Mutating a nanobody against a bacterial flavoprotein domain-containing protein

The target is a bacterial flavoprotein domain-containing protein, possibly a single domain of it: MFDILVLLPCTGNTIAKLANGITDTPALMAAKAHLRNNRPLLISLSTNDALGMNMKNIGILMNTKHIFFIPFAQDNPGKKPNSMISHTELLIPSIEAALEGRQIQPVIGGAPCVE

The starting binder is a nanobody (VHH): DVQLVESGGGLVHPGGSLRLSCAASGRTFGNFRMGWFRQAPGKDREFVAAISAGGGSTYYADSVQGRFTISRDNDKNSVYLQMNSLKPEDTAVYYCAALRVRVLDGMLGVKTYWGRGTQVTVSS

This is the structural model for those sequences.
């Protein structure tokens, strides 16, 4: 069993399924098992409807114990106003924070401050 | 599996320096992200420093920033922690840690490995 699982990339469909308890893929089954063992799950979100239909699902996951996020932001607000993507350069610091039970900050719109 | 063996701990006066070493056994050392953690008596284990697999990126806890330097030598399968300007609050057992990242279908699995620890005591 891994100490932490990272959903990378975590797409809009995966976000919605996870938030609603659907485990119809190997990744979702692994994520559910990991959370049942009180182990951290780290989400690297990448979706073009983050500020649309998936906003509620992201909110559910952000308010879920043992779920942490790699910091994320809008990638193209002019052409893709609802799209958000993670700062994947922060993967390692995000893993280290999640293993300590902490959400790395700032989680939304943050500029990289460590690698 | 990988095995990690720390060395270089000891007794030092405040303001002094120590260099910790961690020797790793295993065929894939260059794929591991390496770090140092410490645990003082009666306290939770805390993060100290981390270094990327290639050695190009480092990260430090606020409490040691500017005083400690992590480095690695992939030819010697070793990671180091240079500790300068030591304080009594740095007294702890120091653990070397390795993070193995495995790419899985649609996700990354991370496994952590720990050494046995080496005692660092900073005292008059």
């Amino acid at each position: 069993m891994f100490d932490i699982l990272v959903l990378l990339p975590c797409t809009g469909n995966t976000i919605a399924k996870l938030a609603n308890g659907i485990t119809d893929t190997p990744a979702l089954m692994a994520a559910k098992a990991h959370l049942r063992n009180n182990r951290p799950l780290l989400i690297s979100l990448s979706t073009n409807d983050a500020l649309g239909m998936n906003m509620k699902n992201i909110g559910i996951l952000m308010n879920t114990k043992h779920i942490f996020f790699i910091p994320f932001a809008q990638d193209n607000p002019g052409k893709k106003p609802n799209s958000m993507i993670s700062h994947t350069e922060l993967l390692i610091p995000s893993i280290e924070a999640a293993l300590e039970g902490r959400q790395i900050q700032p989680v939304i719109g943050g500029a990289p401050c460590v690698e | 599996d990988v095995q990690l063996v720390e060395s270089g701990g000891g007794l030092v006066h405040p303001g002094g320096s120590l260099r910790l070493s961690c020797a790793a056994s295993g065929r894939t050392f260059g794929n591991f992200r390496m770090g140092w953690f410490r645990q003082a008596p009666g306290k939770d284990r805390e993060f100290v420093a981390a270094i990327s697999a290639g050695g190009g990126s480092t990260y430090y806890a606020d409490s040691v920033q500017g005083r400690f330097t992590i480095s690695r030598d992939n030819d010697k399968n070793s990671v180091y922690l240079q500790m300068n300007s030591l304080k009594p609050e740095d007294t702890a057992v120091y653990y070397c840690a390795a993070l193995r990242v495995r790419v899985l279908d649609g996700m990354l699995g991370v496994k952590t490995y720990w050494g046995r620890g080496t005692q660092v005591t900073v005292s008059s």

All structures and binding effects here are computed predictions, with no experimental measurement behind them. Residues are numbered sequentially along each chain, not by an antibody scheme.

The nanobody sits on the target mainly through CDR3, its third binding loop, which runs alongside a target strand. Binder Leu108 pairs its backbone with target Val6, binder Val110 does the same with target Asp3 and Ile4, and binder Thr112 hydrogen-bonds to target Asp3. Binder Met107 lies against target Leu5, Leu7, Ala27 and Ala30, while binder Arg102 and Leu104 meet target Phe2. On a target helix, Ile92 receives binder Arg33 and Glu96 receives binder Phe47.

1. S57T+L108P changes binder Ser57 in CDR2, which has no lasting target contact, and Leu108, which pairs with target Val6 and rests against Val6 and Leu8. Predicted binding under these mutations is greatly impaired. The variant cannot be placed reliably on the target. Proline lacks the amide hydrogen used in strand pairing, a plausible cause, although the two mutations are not separated.

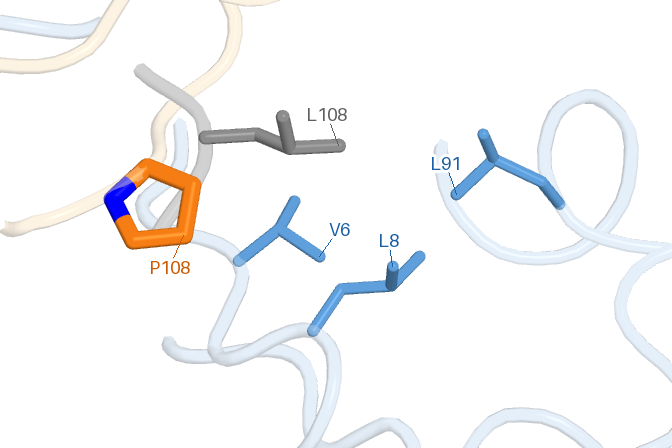
L108P is shown with the old side chain in gray, the new one in orange, and target Val6, Leu8 and Leu91 in blue. Here and below, any dashes link polar atoms that lie close in one sampled model; the text goes by what most predictions agree on, which may be fewer bonds.

2. G109N adds a side chain to binder Gly109, which only brushes target Phe2, Ile4 and Leu5. Modelling suggests much poorer binding. No dependable bound arrangement emerges, perhaps because a polar amide is poorly matched to these hydrophobic neighbors.

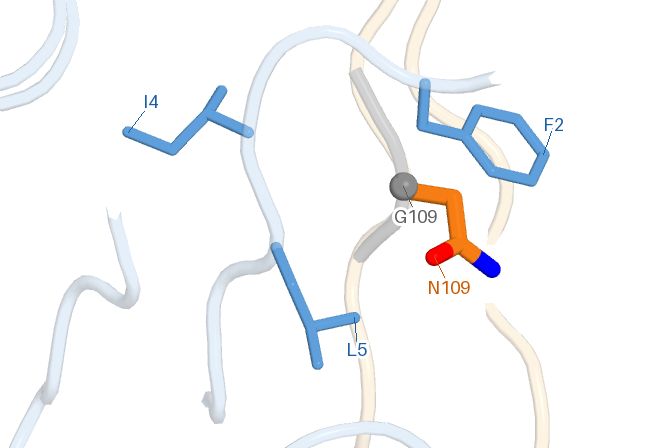
G109N is shown beside target Phe2, Ile4 and Leu5.

3. A50R+L108D replaces binder Ala50 in CDR2, which grazes target Glu96, and Leu108, which lies against target Val6 and Leu8. The prediction flags a possible large affinity loss. The binder's position becomes uncertain. Burying aspartate's charge among hydrophobic residues is probably costly, but the bulky arginine may share the blame.

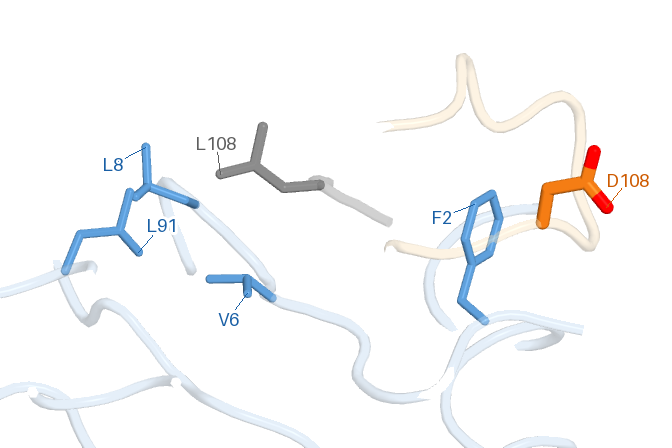
L108D, laid onto the earlier design's pose, appears with target Phe2, Val6, Leu8 and Leu91.

4. G106W enlarges binder Gly106, a CDR3 residue in faint contact with target Leu7, Leu8 and Pro9. The computed call is no real difference, and the starting design stays. Tryptophan touches the same residues just as faintly, which suggests that its ring finds room but no pocket to fill.

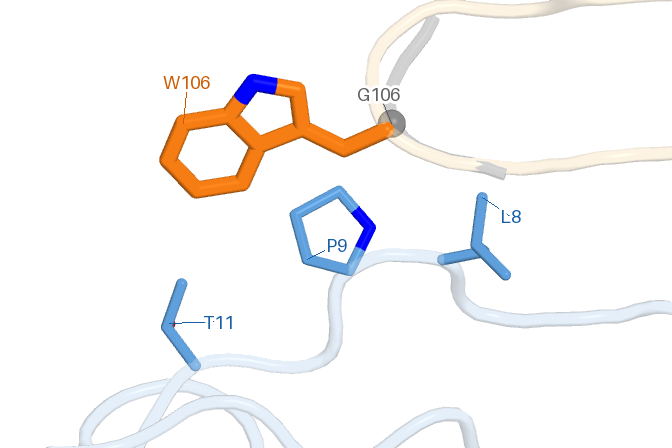
G106W is shown near target Leu8, Pro9 and Thr11.

5. V110Y+K111E alters binder Val110, which pairs with the target strand and nestles against Ile4 and Ile95, and binder Lys111, which skims target Met1, Phe2 and Asp3. Binding is predicted to be severely impaired. No reliable complex results. Tyrosine may be too large for valine's place, and glutamate may repel target Asp3; either could account for the loss.

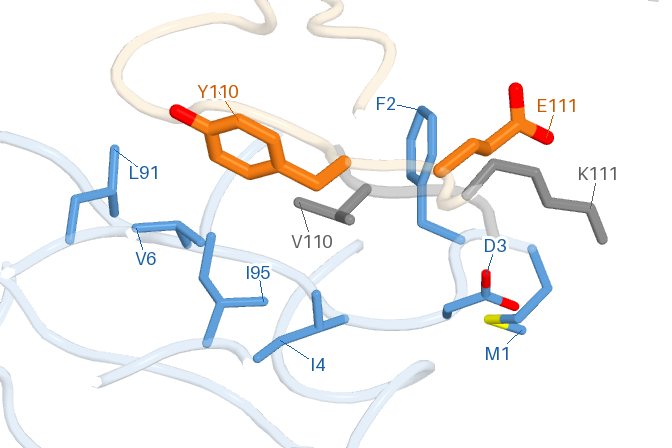
V110Y+K111E appears with target Met1, Phe2, Asp3, Ile4, Val6, Leu91 and Ile95.

6. T112S removes a methyl group from binder Thr112, whose backbone and side chain both hydrogen-bond to target Asp3. Modelling suggests essentially unchanged binding, so the mutation is not kept. Serine retains only the backbone bond, while binder Leu99, Lys111 and Trp114 gain contacts with target Ile92, Phe2 and Glu96, respectively. These changes may roughly cancel.

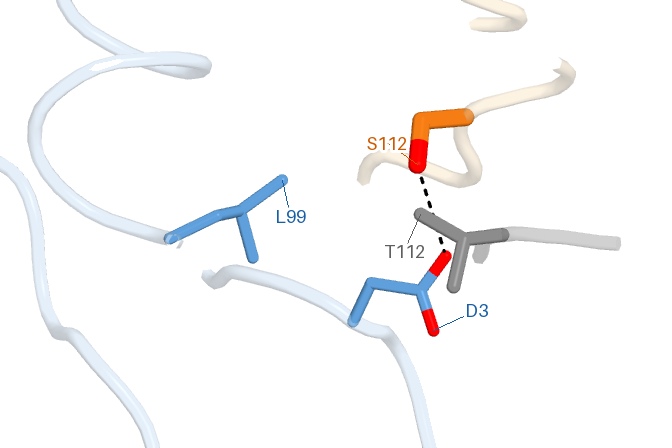
T112S is shown with target Asp3 and Leu99.

7. S57Y puts an aromatic ring in place of binder Ser57, which makes no consistent contact with the target. The prediction flags a possible affinity loss. The variant has no trustworthy placement, and since serine had no steady interaction to lose, the contacts do not explain why.

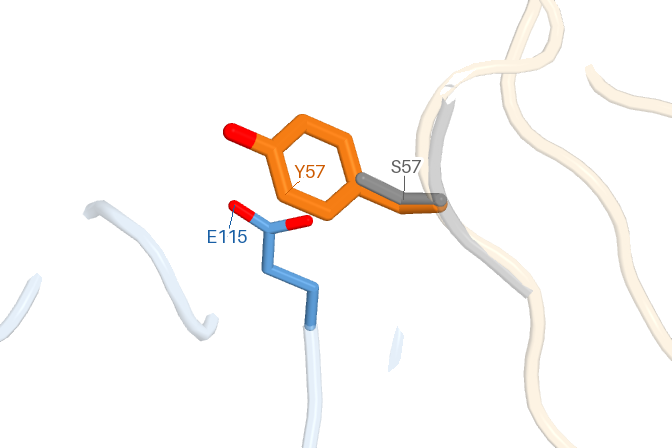
S57Y, laid onto the earlier design's pose, appears with target Glu115.

8. R33Y replaces binder Arg33 in CDR1, which leans on target Ile92. The computed call is better, and this becomes the best design so far. Tyrosine keeps the Ile92 contact, and its ring probably suits that hydrophobic side chain better than a charged arginine does. In the framework, binder Asp44 gains packing and a salt bridge with target Arg102, and binder Arg45 reaches target Glu96, which may also help.

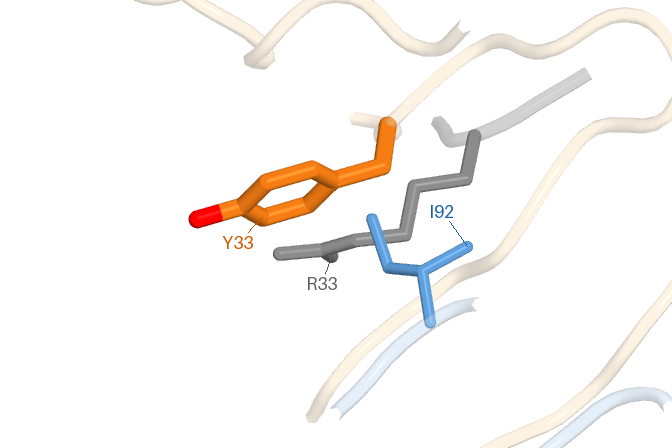
R33Y is shown against target Ile92.

9. G109L, made with R33Y in place, changes the binder glycine that lightly touches target Phe2, Ile4 and Leu5. Predicted binding is impaired. Leucine settles against target Phe2 and Leu5, and binder Gly106 gains a backbone hydrogen bond with target Leu8. However, binder Arg102 and Leu104 both lose their packing with target Phe2, so leucine may displace more than it supplies.

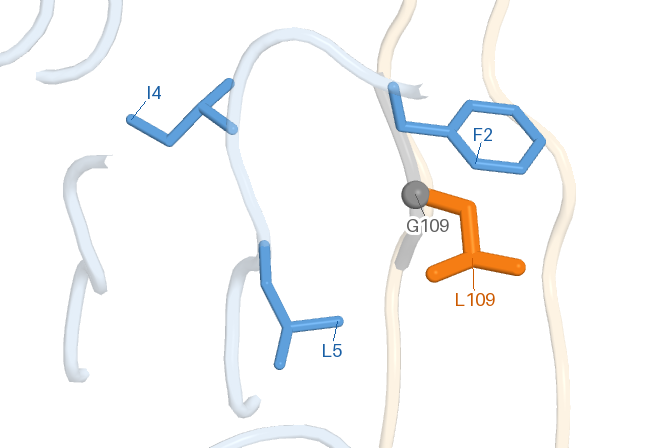
G109L is shown beside target Phe2, Ile4 and Leu5.

10. G109F places a phenyl ring at the same binder glycine, next to target Phe2, Ile4 and Leu5. Modelling suggests better binding, making R33Y+G109F the best design so far. Like leucine, phenylalanine meets target Phe2 and Leu5, and the bond from binder Gly106 to target Leu8 appears. This time binder Arg102 stays on target Phe2, although binder Leu104 leaves it and binder Met107 leaves target Leu7. Binder Phe37 and Tyr59 also reach target Ile92 and Glu89, respectively. A flat ring may fit this space better than a branched chain.

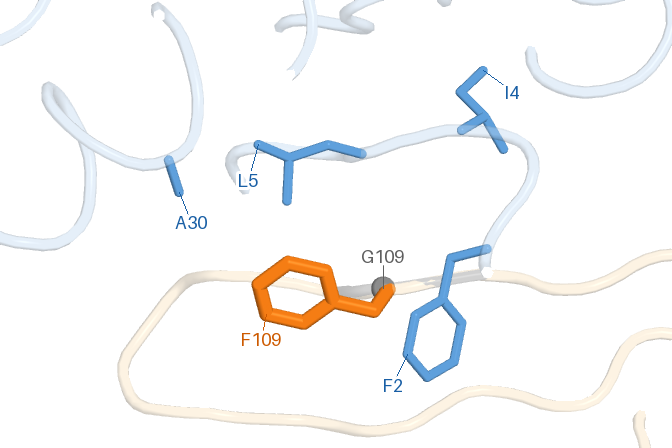
G109F is shown with target Phe2, Ile4, Leu5 and Ala30.

11. L108I+F109L changes binder Leu108, which pairs with and rests against target Val6, and binder Phe109, which covers target Phe2 and Leu5. The prediction flags a possible large affinity loss. No convincing bound position is found. Reshaping adjacent side chains may upset the strand pairing, but this variant alone cannot divide the effect between them.

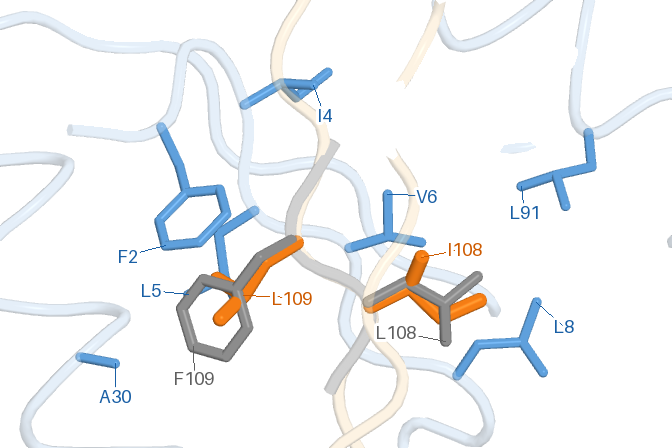
L108I+F109L appears with target Phe2, Ile4, Leu5, Val6, Leu8, Ala30 and Leu91.

12. L108I alone swaps binder Leu108, the partner of target Val6, for its isomer. The computed call is much worse. Isoleucine keeps the backbone pairing and touches target Val6 and Leu8, so the contacts do not explain the drop. Its branch lies closer to the backbone than leucine's and may fit awkwardly here.

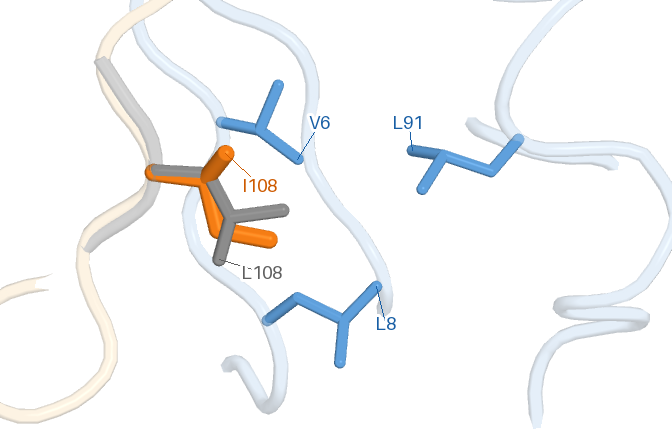
L108I is shown with target Val6, Leu8 and Leu91.

13. T112H replaces binder Thr112, which now touches target Leu99 as well as hydrogen-bonding to target Asp3. Binding is predicted to be impaired. Histidine keeps the Asp3 bonds and also bonds to target Glu96, but it gives up target Leu99, and binder Asp44 loses its packing with target Arg102. The added hydrogen bond apparently does not repay the lost packing in this setting.

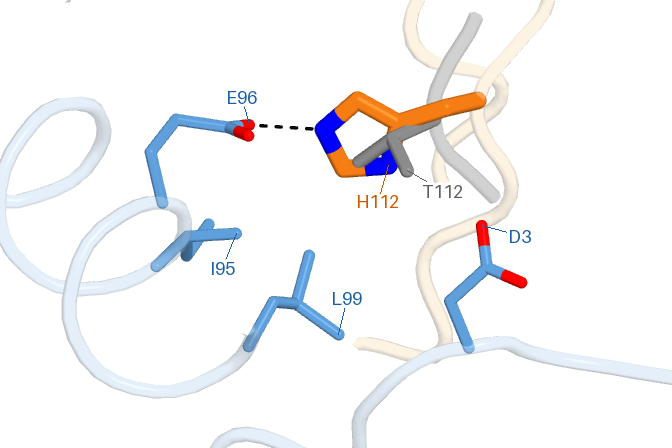
T112H is shown with target Asp3, Ile95, Glu96 and Leu99.

14. F109L+T112H changes binder Phe109, which lies on target Phe2 and Leu5, and binder Thr112, which contacts target Asp3 and Leu99. Modelling suggests poorer binding. Leucine keeps phenylalanine's partners, while histidine bonds to target Asp3 and Glu96 and presses against the latter. Binder Tyr59 gains target Ile92 and Pro93, and binder Leu108 gains target Leu91, but binder Phe37, Asp44 and Leu99 lose packing. Each new residue has already fared poorly in a single mutation, so both may contribute.

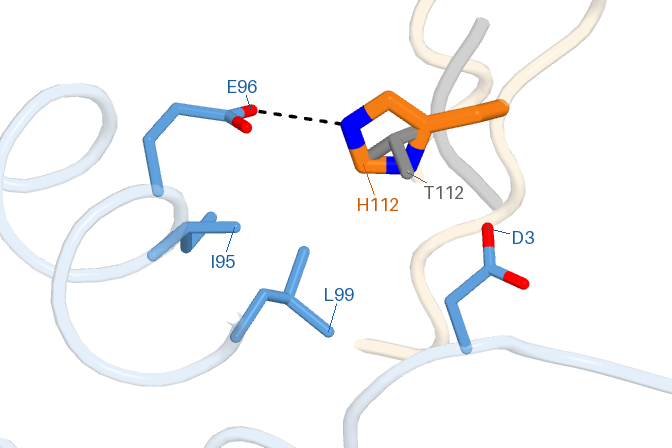
T112H in this variant appears with target Asp3, Ile95, Glu96 and Leu99.

15. R100K+F109L alters binder Arg100 in CDR3, which just grazes target Phe2, and binder Phe109, which rests on target Phe2 and Leu5. The prediction flags a possible large affinity loss. Lysine makes no lasting contact, leucine still meets Phe2 and Leu5, and binder Met107 trades target Pro26 for Ala30. Losing the ring probably matters, but these modest shifts do not explain the size of the drop.

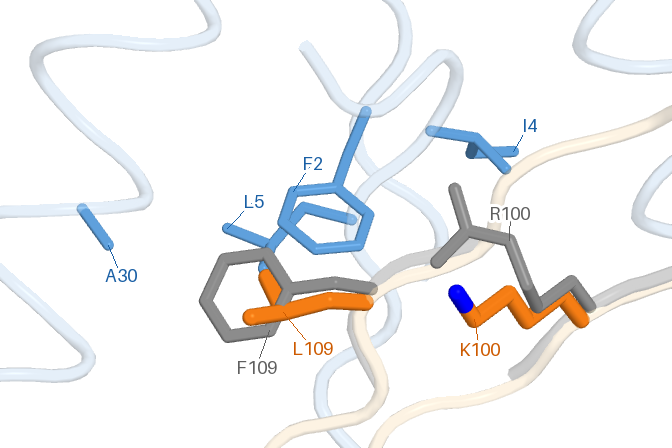
R100K+F109L is shown with target Phe2, Ile4, Leu5 and Ala30.

16. F109W enlarges the ring of binder Phe109, which sits against target Phe2 and Leu5. The computed call is much worse. Tryptophan keeps both partners and adds target Ala30, while binder Met107 shifts from target Pro26 to Leu7. The larger ring probably crowds the site, so reaching more residues need not mean fitting better.

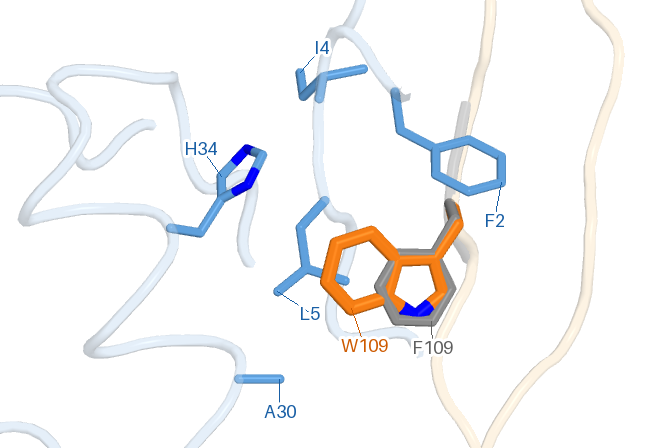
F109W is shown with target Phe2, Ile4, Leu5, Ala30 and His34.

17. L99I+T112H changes binder Leu99 in CDR3, which lies against target Ile92 and Ile95, and binder Thr112, which contacts target Asp3 and the target's own Leu99. Predicted binding is improved, and both mutations are kept. Isoleucine only brushes target Glu96, while histidine bonds to target Asp3 and Glu96 and lies against Glu96. Binder Phe47 moves from target Pro93 to Glu96, and binder Tyr59 gains target Ile92 and Pro93, although binder Phe37 and Asp44 lose packing with target Ile92 and Arg102, respectively. Since T112H alone was unfavorable, isoleucine may let the binder settle on the helix in a way that suits histidine. L99I is not tested by itself.

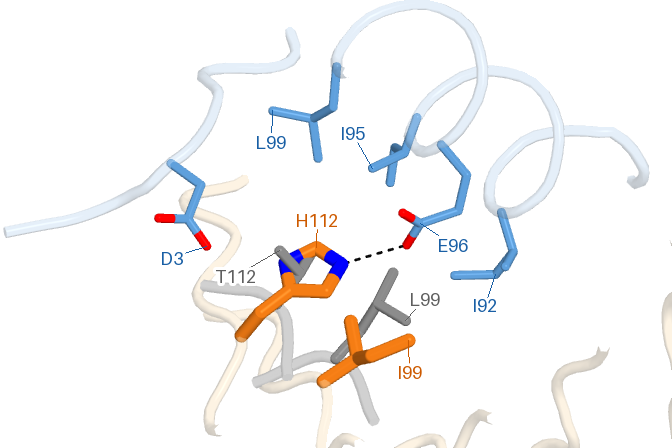
L99I+T112H appears with target Asp3, Ile92, Ile95, Glu96 and Leu99.

The best design overall carries R33Y+L99I+G109F+T112H, has a confidently modelled interface, and is predicted to bind far better than the start: DVQLVESGGGLVHPGGSLRLSCAASGRTFGNFYMGWFRQAPGKDREFVAAISAGGGSTYYADSVQGRFTISRDNDKNSVYLQMNSLKPEDTAVYYCAAIRVRVLDGMLFVKHYWGRGTQVTVSS

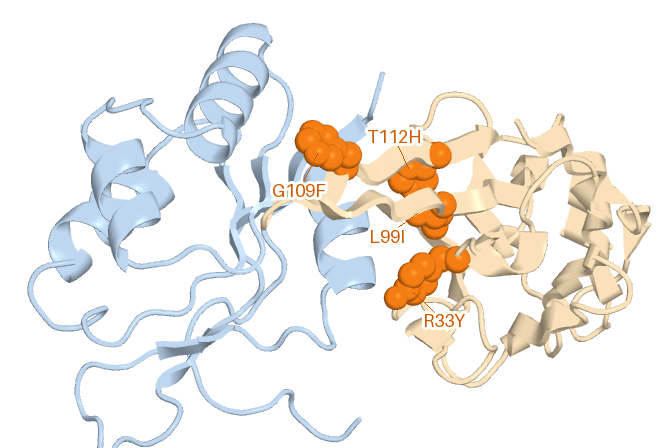
The final complex shows the target in pale blue and the binder in pale orange, with side chains that differ from the start as orange spheres.

The predictions favor a binder whose CDR3 pairs with the target's strand: binder Gly106 with target Leu8, binder Leu108 with target Val6, and binder Val110 with target Asp3 and Ile4. The side chains along this stretch do best when hydrophobic and closely matched in shape. Leucine is preferred at binder position 108 and phenylalanine at 109, while the retained Met107 and Val110 cover neighboring hydrophobic surface.

On the target helix, the predictions favor tyrosine at binder position 33 against target Ile92, supported by binder Phe37, Phe47 and Tyr59. Binder position 112 suits a polar residue that bonds to target Asp3. Histidine there also reaches target Glu96, but comes out ahead only alongside binder Ile99.

The changes to avoid in the binder are isoleucine at 108, asparagine, leucine or tryptophan at 109, and tyrosine at 57. Proline or aspartate at 108 and tyrosine at 110 also look unfavorable, though each is seen only together with another mutation.